Engineer: The target is an acetyltransferase, a ribosomal protein N-acetylase, and the binder is a 67-residue minibinder.

Target sequence, possibly one domain of the protein: MREKEFHGAASPAPRQTTRLRLRIPQPADIHFLAELFSRPELVAHRPVPRPDSPEESAARLARDIKHWKEHGFGRWAVETEGALIGFGGVTISRDFDGLNLSYHLQPESWGRGYATELVRESLAFAFDDLHVDREIGLVRSANAASKQVLEKCGFRFEREVMLHDAPTNLYAIDERRI

Starting binder sequence: MTDEDLTPEEREEIIKNLFLFLEVFKELAKGDGKDAKRYKKYRKRVENGIDLVELSEKFNKLDKKND

Predicted structure:
């Protein structure tokens, strides 16, 4: 994990869950990502709920790819049955203690347990492969679905924080040690 | 902060990140003539070292949303 992957070298093998394939995001994923964040349902919980511009989507994907290049892990491109359904995984947090877990799945995939499946695999990866002892999730109060997914996976509300001048709920899960 | 305030290391890191953005935006630009014009404009600014801090801050601030 300390040595960065050389450009042009083979990427790590994708991870598999029961229904999901988790892979490193690529520049060509921008078409799906831009469509995803253009949808009102994906941004409904924001303080200003406007869809992302093409520049905003490109910046998001570029930052996710950069995180992979710099750290060897990050948000996955999430697939089921050979098709993209969203993005999610763990990233380094600058502002809070613990690895940040986040995800965004397309509305057509909601209500099928995919988010729970992704979160559980992300926790296992972070605790077992990265050997970290704390994960966090940042969820606005209006996002009841994400709250339920995190709670189902063992996260507990810890405190309210300010993120980009808006109140946000910090959820955390700490790995028990023997 | 302006371009004049950058150390050489800070400038190089900003340029590296802007070219990664350009790599992604180029893919999007293949499908839309308006996006292709914007890509060429951004690329020219980065290649000529024009307003790098302003451009970097624009894209960094746009991608600070969570959940």
């Amino acid at each position: 994990m300390r040595e960065k992957e050389f450009h042009g070298a083979a990427s790590p093998a994708p991870r598999q869950t029961t229904r999901l394939r988790l892979r490193i995001p690529q520049p060509a994923d921008i078409h799906f990502l831009a469509e995803l964040f253009s949808r009102p349902e994906l941004v409904a919980h924001r303080p200003v709920p406007r869809p992302d511009s093409p520049e905003e989507s490109a910046a998001r994907l570029a930052r996710d790819i950069k995180h992979w290049k710099e750290h060897g892990f990050g948000r996955w491109a999430v697939e089921t049955e050979g098709a993209l359904i969203g993005f999610g995984g763990v990233t380094i947090s600058r502002d809070f203690d613990g690895l940040n877990l986040s995800y965004h799945l397309q509305p057509e995939s909601w209500g099928r347990g995919y988010a729970t499946e992704l979160v559980r695999e992300s926790l296992a990866f972070a605790f077992d492969d990265l050997h970290v002892d704390r994960e966090i999730g940042l969820v606005r109060s209006a996002n009841a679905a994400s709250k339920q997914v995190l709670e189902k996976c063992g996260f507990r509300f810890e405190r309210e924080v300010m993120l980009h001048d808006a109140p946000t709920n910090l959820y955390a899960i700490d790995e028990r040690r023997i | 902060m302006t371009d004049e305030d950058l150390t050489p290391e800070e400038r190089e890191e900003i340029i590296k990140n802007l070219f990664l953005f350009l790599e992604v935006f180029k893919e999007l630009a293949k499908g839309d003539g308006k996006d292709a014009k914007r890509y060429k404009k951004y690329r020219k600014r980065v290649e000529n070292g024009i307003d790098l801090v302003e451009l970097s801050e624009k894209f960094n601030k746009l991608d600070k949303k969570n959940d």

Where does the binder sit?

Analyst: Mainly against two helical stretches of the target, Pro27 to Ala34 and Pro54 to Glu70, which mix nonpolar and charged side chains. All structures and binding effects here are computed, and none of these binders has been made or assayed. Each variant is compared with the baseline, the best design so far.

Engineer: What does Arg38 to Val do in the binder's second helix?

Analyst: The variant is predicted to bind much more weakly. Arg38 forms a salt bridge with target Glu55, which short, uncharged valine cannot make. That loss is a plausible cause, though the variant has no reliable placement on the target.

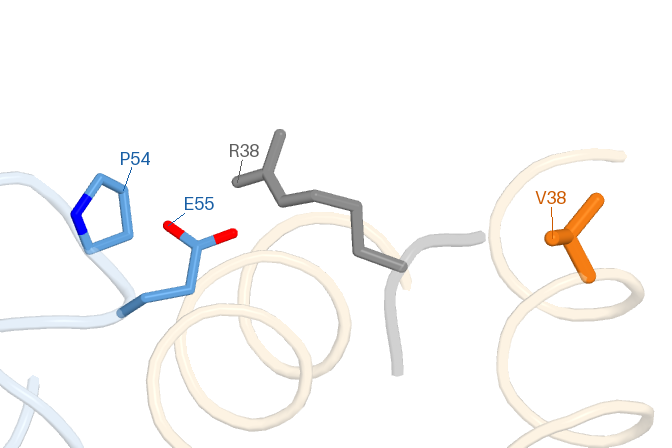
Arg38 to Val, overlaid on the baseline pose, with the old side chain gray, the new one orange, and target Pro54 and Glu55 blue. Throughout, dashed lines are the polar contacts of just the one model drawn; the discussion ignores those that don't recur across predictions.

Engineer: And Phe25 to Asp, in the binder's first helix?

Analyst: Predicted affinity is much lower. The ring rests against target Pro54, Glu55 and Ala58. With aspartate the binding geometry is uncertain, but it would presumably remove nonpolar contact and put a negative charge beside Glu55.

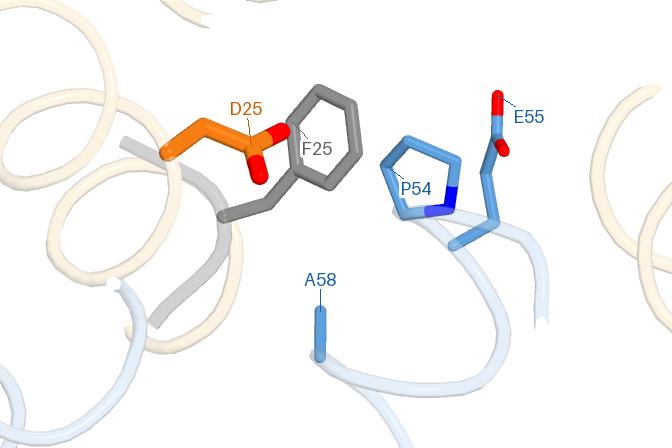
Phe25 to Asp, with target Pro54, Glu55 and Ala58.

Engineer: What about Phe21 to Glu, one turn earlier?

Analyst: This too is predicted to bind far more weakly. Phe21 covers target Glu55, Ala58 and Ala59, where the small alanines leave room for a broad ring. No dependable complex emerges with glutamate, whose charge probably suits neither the alanines nor Glu55.

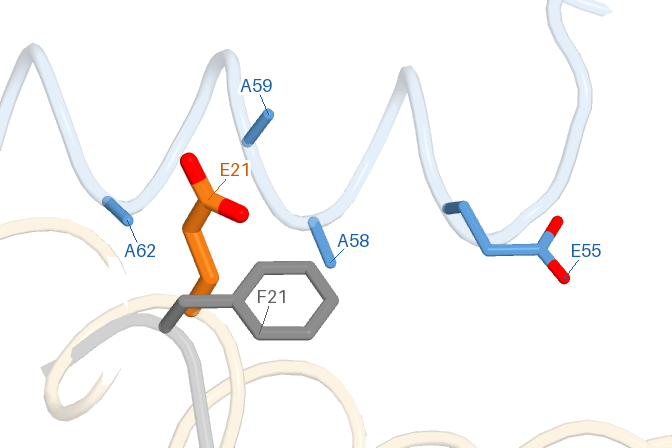
Phe21 to Glu, with target Glu55, Ala58, Ala59 and Ala62.

Engineer: How does Leu62 to Asn fare in the binder's third helix?

Analyst: Its predicted affinity is far lower. Leu62 lies against target Glu56, and even a charged residue has carbon atoms for a leucine to touch. Polar asparagine may serve poorly there, although the modelled complex is too uncertain to show it.

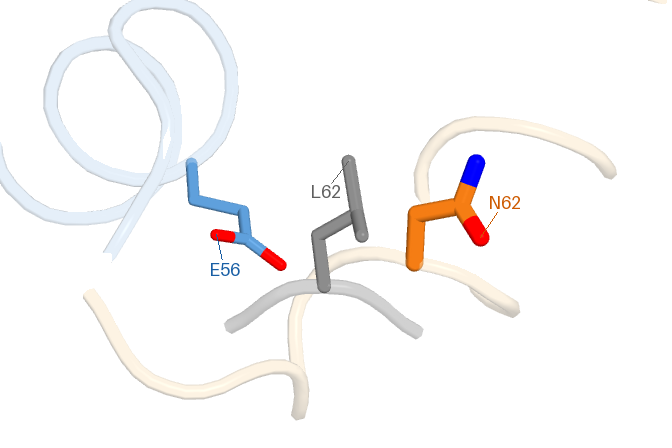
Leu62 to Asn, overlaid on the baseline pose beside target Glu56.

Engineer: Back in the first helix, what happens with Leu28 to Lys?

Analyst: The binder is predicted to bind much more weakly. Leu28 meets target Ile30 and Pro54, both nonpolar. Lysine's contacts cannot be assigned with confidence, but bringing a charge onto that patch is likely to be costly.

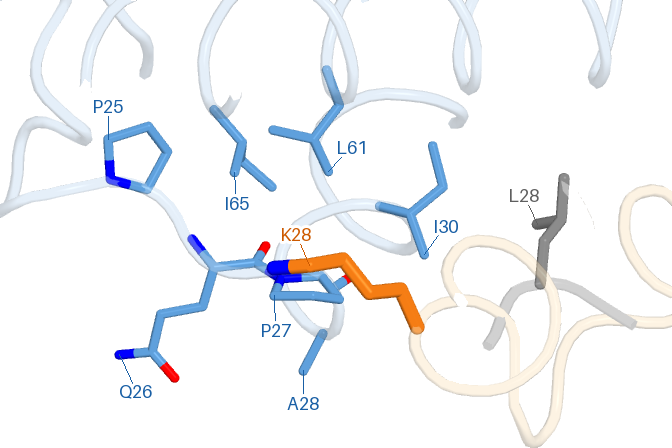
Leu28 to Lys, overlaid on the baseline pose near target Pro27, Ile30, Leu61 and Ile65.

Engineer: What does Phe21 to Val do to the binder?

Analyst: It lowers predicted affinity sharply. Valine is nonpolar, but probably too small to span target Glu55, Ala58 and Ala59 as the ring does. Where the variant would sit is unclear, yet the result suggests that being hydrophobic is not enough here.

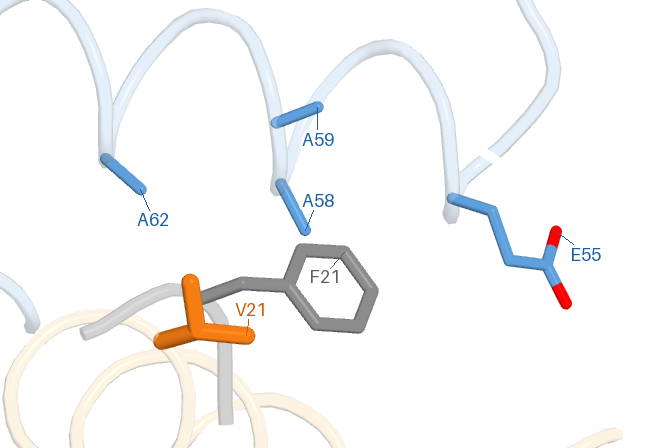
Phe21 to Val, with target Glu55, Ala58, Ala59 and Ala62.

Engineer: What about Asp67 to Thr, at the tip of the binder's tail?

Analyst: Predicted affinity is much lower. Asp67 only grazes target His104 and Asn143, yet the variant has no convincing bound arrangement. Such light contacts do not explain so large an effect.

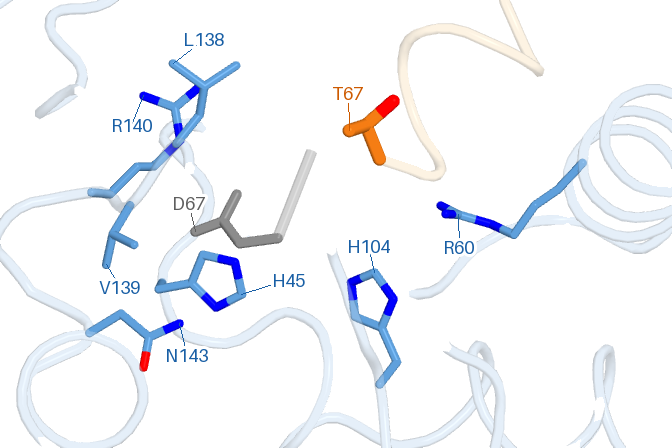
Asp67 to Thr, overlaid on the baseline pose near target Arg60, His104, Arg140 and Asn143.

Engineer: How does Glu27 to Tyr compare, in the binder's first helix?

Analyst: It is predicted to bind far more weakly. Glu27 leans on target Pro27 and has a backbone hydrogen bond with target His31. A bulky, rigid ring may fit badly at such close quarters, but this is a guess, since the variant cannot be placed reliably.

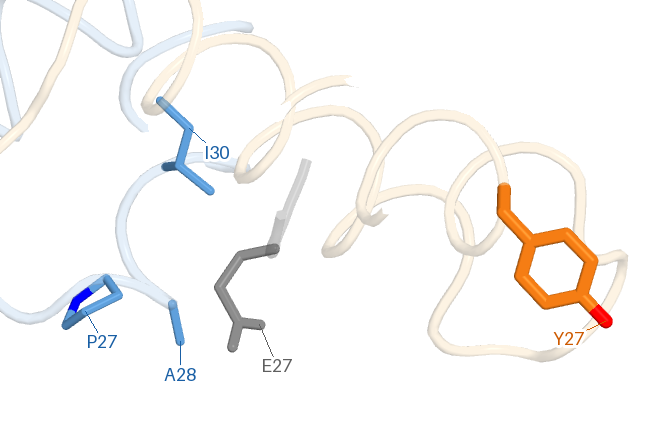
Glu27 to Tyr, overlaid on the baseline pose near target Pro27, Ala28 and Ile30.

Engineer: And binder Phe21 to Gln?

Analyst: Again, predicted affinity is far lower. Glutamine offers a neutral, polar amide in place of the ring over target Glu55, Ala58 and Ala59, and its own contacts are unresolved. With a charged, a small nonpolar and a neutral polar replacement all faring badly, the likely common cause is the loss of the broad aromatic surface.

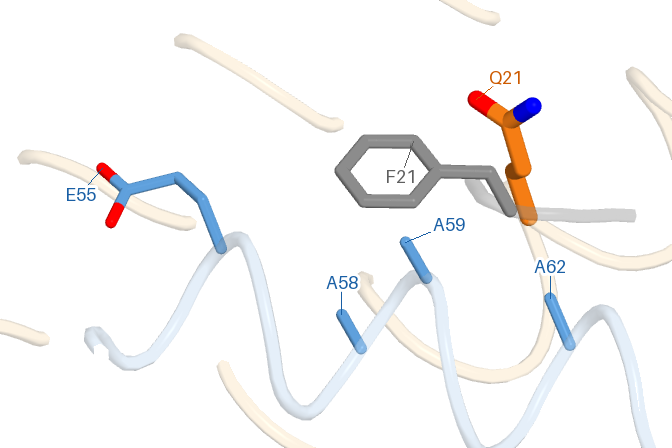
Phe21 to Gln, with target Glu55, Ala58, Ala59 and Ala62.

Engineer: In the binder's second helix, what comes of Tyr42 to Arg?

Analyst: That variant is predicted to bind much more weakly. Tyr42 both lies against target Glu55 and hydrogen-bonds to it. Arginine could in principle pair with a glutamate, but no trustworthy complex appears. The ring's shape and the position of its hydroxyl may matter more than an opposite charge.

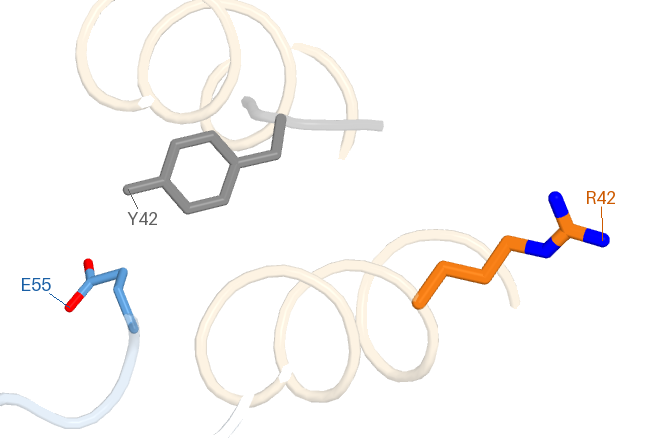
Tyr42 to Arg, overlaid on the baseline pose beside target Glu55.

Engineer: What about Asn17 to Asp, in the binder's first helix?

Analyst: It is predicted to bind much more tightly, and becomes the baseline. Asn17 already touches target Lys66. Aspartate has nearly the same shape, keeps that contact and adds a salt bridge to the lysine, which probably drives the gain.

Other contacts shift as well. Binder Asp35 now meets target Pro54, binder Asp67 pairs with target Arg63, and binder Asn66 leaves target Leu163 for a backbone hydrogen bond with target Arg60.

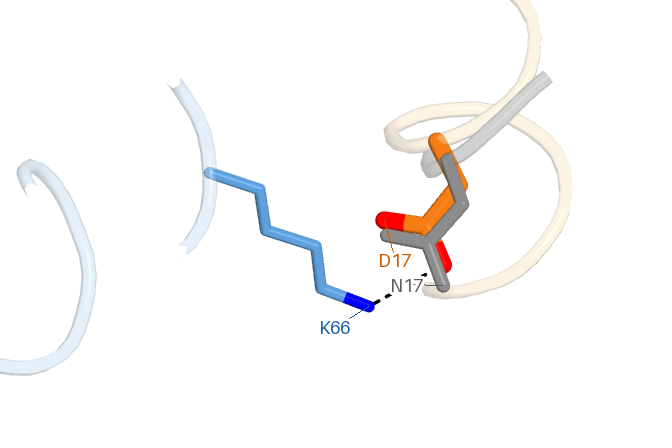
Asn17 to Asp, with target Lys66.

Engineer: With Asp17 in place, what does Asp63 to Val do in the binder's third helix?

Analyst: Predicted affinity is lower. Binder Asp63 has a salt bridge with target Arg63. Valine gives that up and rests against target Ala59 and Arg63, while binder Asn66 picks up a contact with target Glu56. On this baseline, the new contacts apparently do not make up for the lost charge pair.

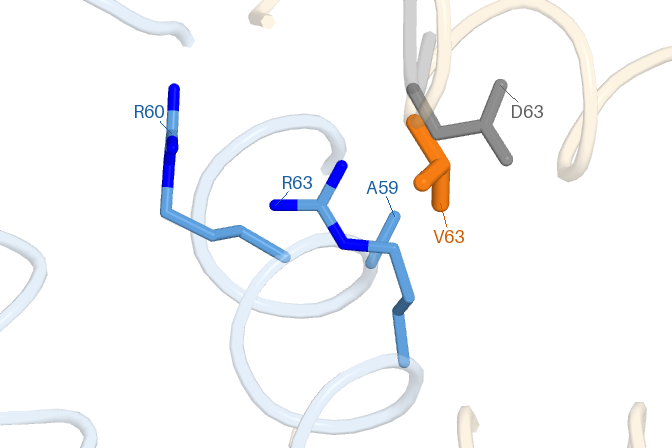
Asp63 to Val, with target Ala59, Arg60 and Arg63.

Engineer: How does binder Tyr42 to Leu fare?

Analyst: The variant is predicted to bind far more weakly. Leucine loses both the hydrogen bond and the ring contact with target Glu55, and finds no lasting partner on the target. Binder Phe25 also loses touch with Glu55, and binder Asp35 with target Pro54, although binder Phe59 gains contacts with target Ala59 and Arg63. Tyrosine seems to help seat its neighbours as well as hold Glu55.

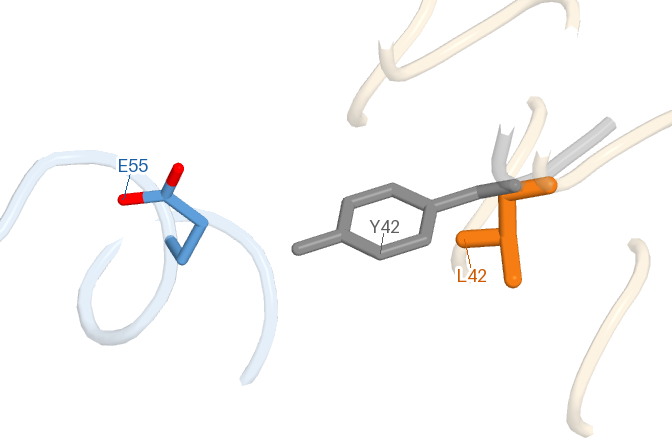
Tyr42 to Leu, with target Glu55.

Engineer: And Tyr42 to Lys, at the same position?

Analyst: Its predicted affinity is also much lower. No reliable arrangement shows lysine taking over tyrosine's hold on target Glu55. Neither positive side chain substitutes, and nor does leucine, which points to a need for the ring, the hydroxyl or both.

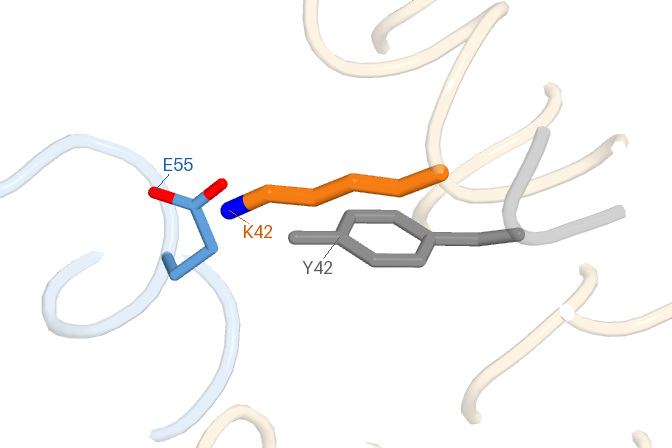
Tyr42 to Lys, overlaid on the baseline pose beside target Glu55.

Engineer: What happens with Asp35 to Leu, earlier in that binder helix?

Analyst: Predicted affinity is higher, so Leu35 joins Asp17 in the baseline. Both aspartate and leucine touch target Pro54, but proline's ring is nonpolar. Leucine probably suits it better, because it can cover the ring without pulling a charge away from water. The gain comes even though binder Asn66 loses its backbone hydrogen bond with target Arg60.

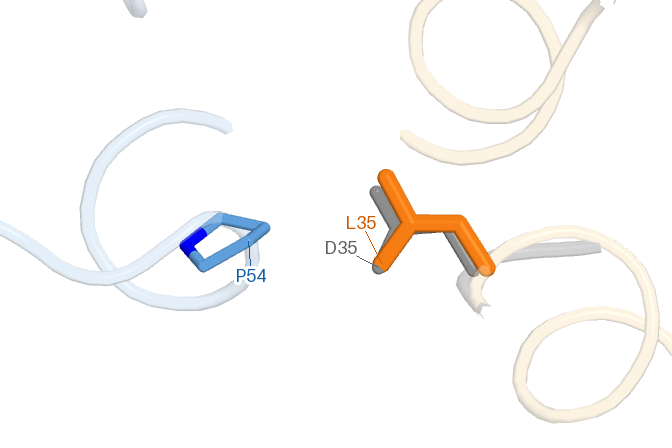
Asp35 to Leu, with target Pro54.

Engineer: On that baseline, what does binder Asp63 to Ala do?

Analyst: This variant is predicted to bind more tightly, and Ala63 is carried forward. The salt bridge with target Arg63 goes, but alanine sits against target Ala59 and Arg63 and makes a backbone hydrogen bond with the arginine. A small side chain may let the helices fit closely enough to outweigh the lost pair.

Elsewhere, binder Lys65 is no longer near the like charge of target Arg46, which binder Asn66 now touches, and that may help too. On the other side, binder Glu13 loses a salt bridge with target Lys66, binder Phe59 leaves target Glu55, and binder Asp17 comes near negatively charged target Glu70. No single contact clearly accounts for the gain.

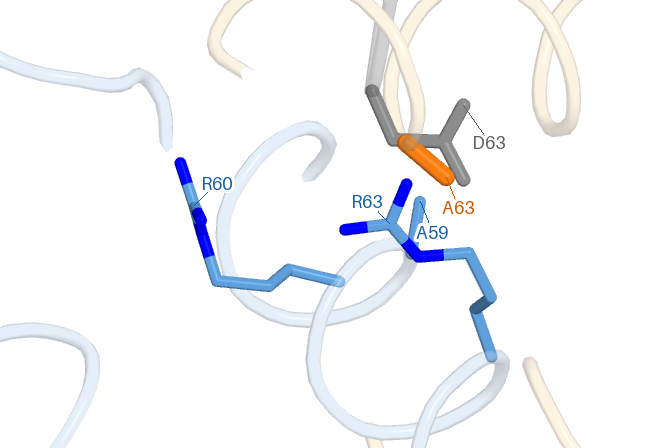
Asp63 to Ala, with target Ala59, Arg60 and Arg63.

Engineer: What about binder Ala63 to Val?

Analyst: Predicted affinity is essentially unchanged, so alanine stays. Valine touches the same target Ala59 and Arg63 without the backbone hydrogen bond. Binder Lys65 loses a salt bridge with target Glu56, while binder Asn66 gains a hydrogen bond to Glu56 and a backbone one with target Arg60, so the changes may cancel.

Valine ranks below aspartate in the earlier comparison, yet here it matches alanine, which ranks above aspartate. The binder now carries Leu35 and its tail lies differently, but the contacts do not settle the discrepancy.

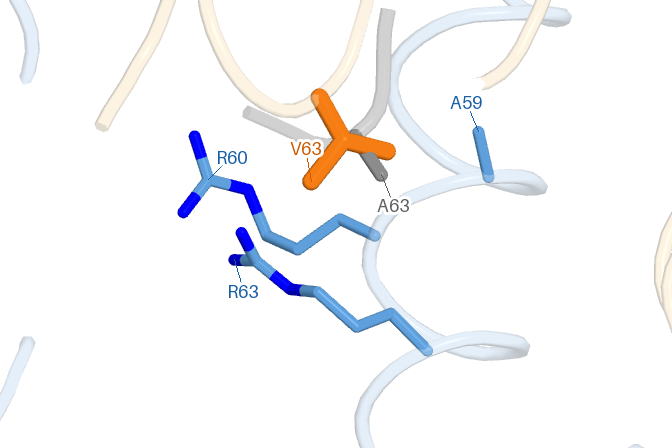
Ala63 to Val, with target Ala59, Arg60 and Arg63.

Engineer: How does Asn66 to Ile fare in the binder's tail?

Analyst: It is predicted to bind about as tightly as the baseline, which keeps Asn66. Asparagine touches target Arg46, whereas isoleucine lies against target Arg140 and Leu163. This position changes partners from variant to variant, suggesting a mobile residue that trades one modest contact for another.

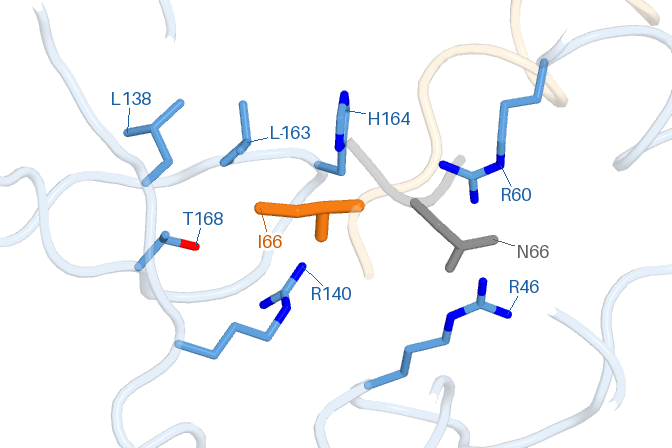
Asn66 to Ile, with target residues including Arg46, Arg140 and Leu163.

Engineer: Which design ranks best overall?

Analyst: The one with three mutations, Asn17 to Asp, Asp35 to Leu and Asp63 to Ala. It is predicted to bind much more tightly than the start, and its interface is modelled with confidence.

Final binder sequence: MTDEDLTPEEREEIIKDLFLFLEVFKELAKGDGKLAKRYKKYRKRVENGIDLVELSEKFNKLAKKND

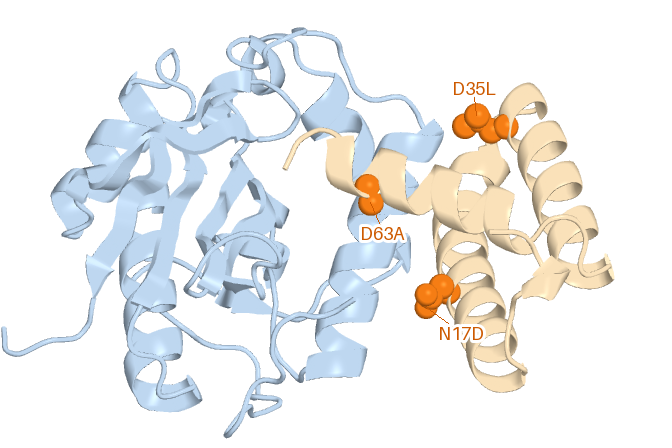
The whole final complex, with the target pale blue, the binder pale orange, and the mutated side chains Asp17, Leu35 and Ala63 as orange spheres.

Engineer: So what does this target want from a binder?

Analyst: The predictions favor a nonpolar face on the binder's first helix. Phe21 and Phe25 lay broad rings over the target surface around Ala58, and Leu28 covers target Ile30, Ala34 and Pro54. Binder Leu20 and Val24 extend that face, though no variant tests them. From the second helix, the predictions favor leucine at position 35 against target Pro54, with Arg38 and Tyr42 holding target Glu55 by a salt bridge and a hydrogen bond.

Around that core, the largest predicted gain comes from a negative charge at binder position 17, facing target Lys66. The third helix does best with leucine at 62 and a small nonpolar residue at 63, where the evidence for alanine is clearer than for valine.

The changes to avoid, by these predictions, are putting charged or polar side chains on the nonpolar contacts, shrinking binder Phe21, and replacing either Arg38 or Tyr42, even when the substitute for tyrosine has a charge that looks complementary. Binder Glu27 and Asp67 are also best kept, although the reasons are less clear.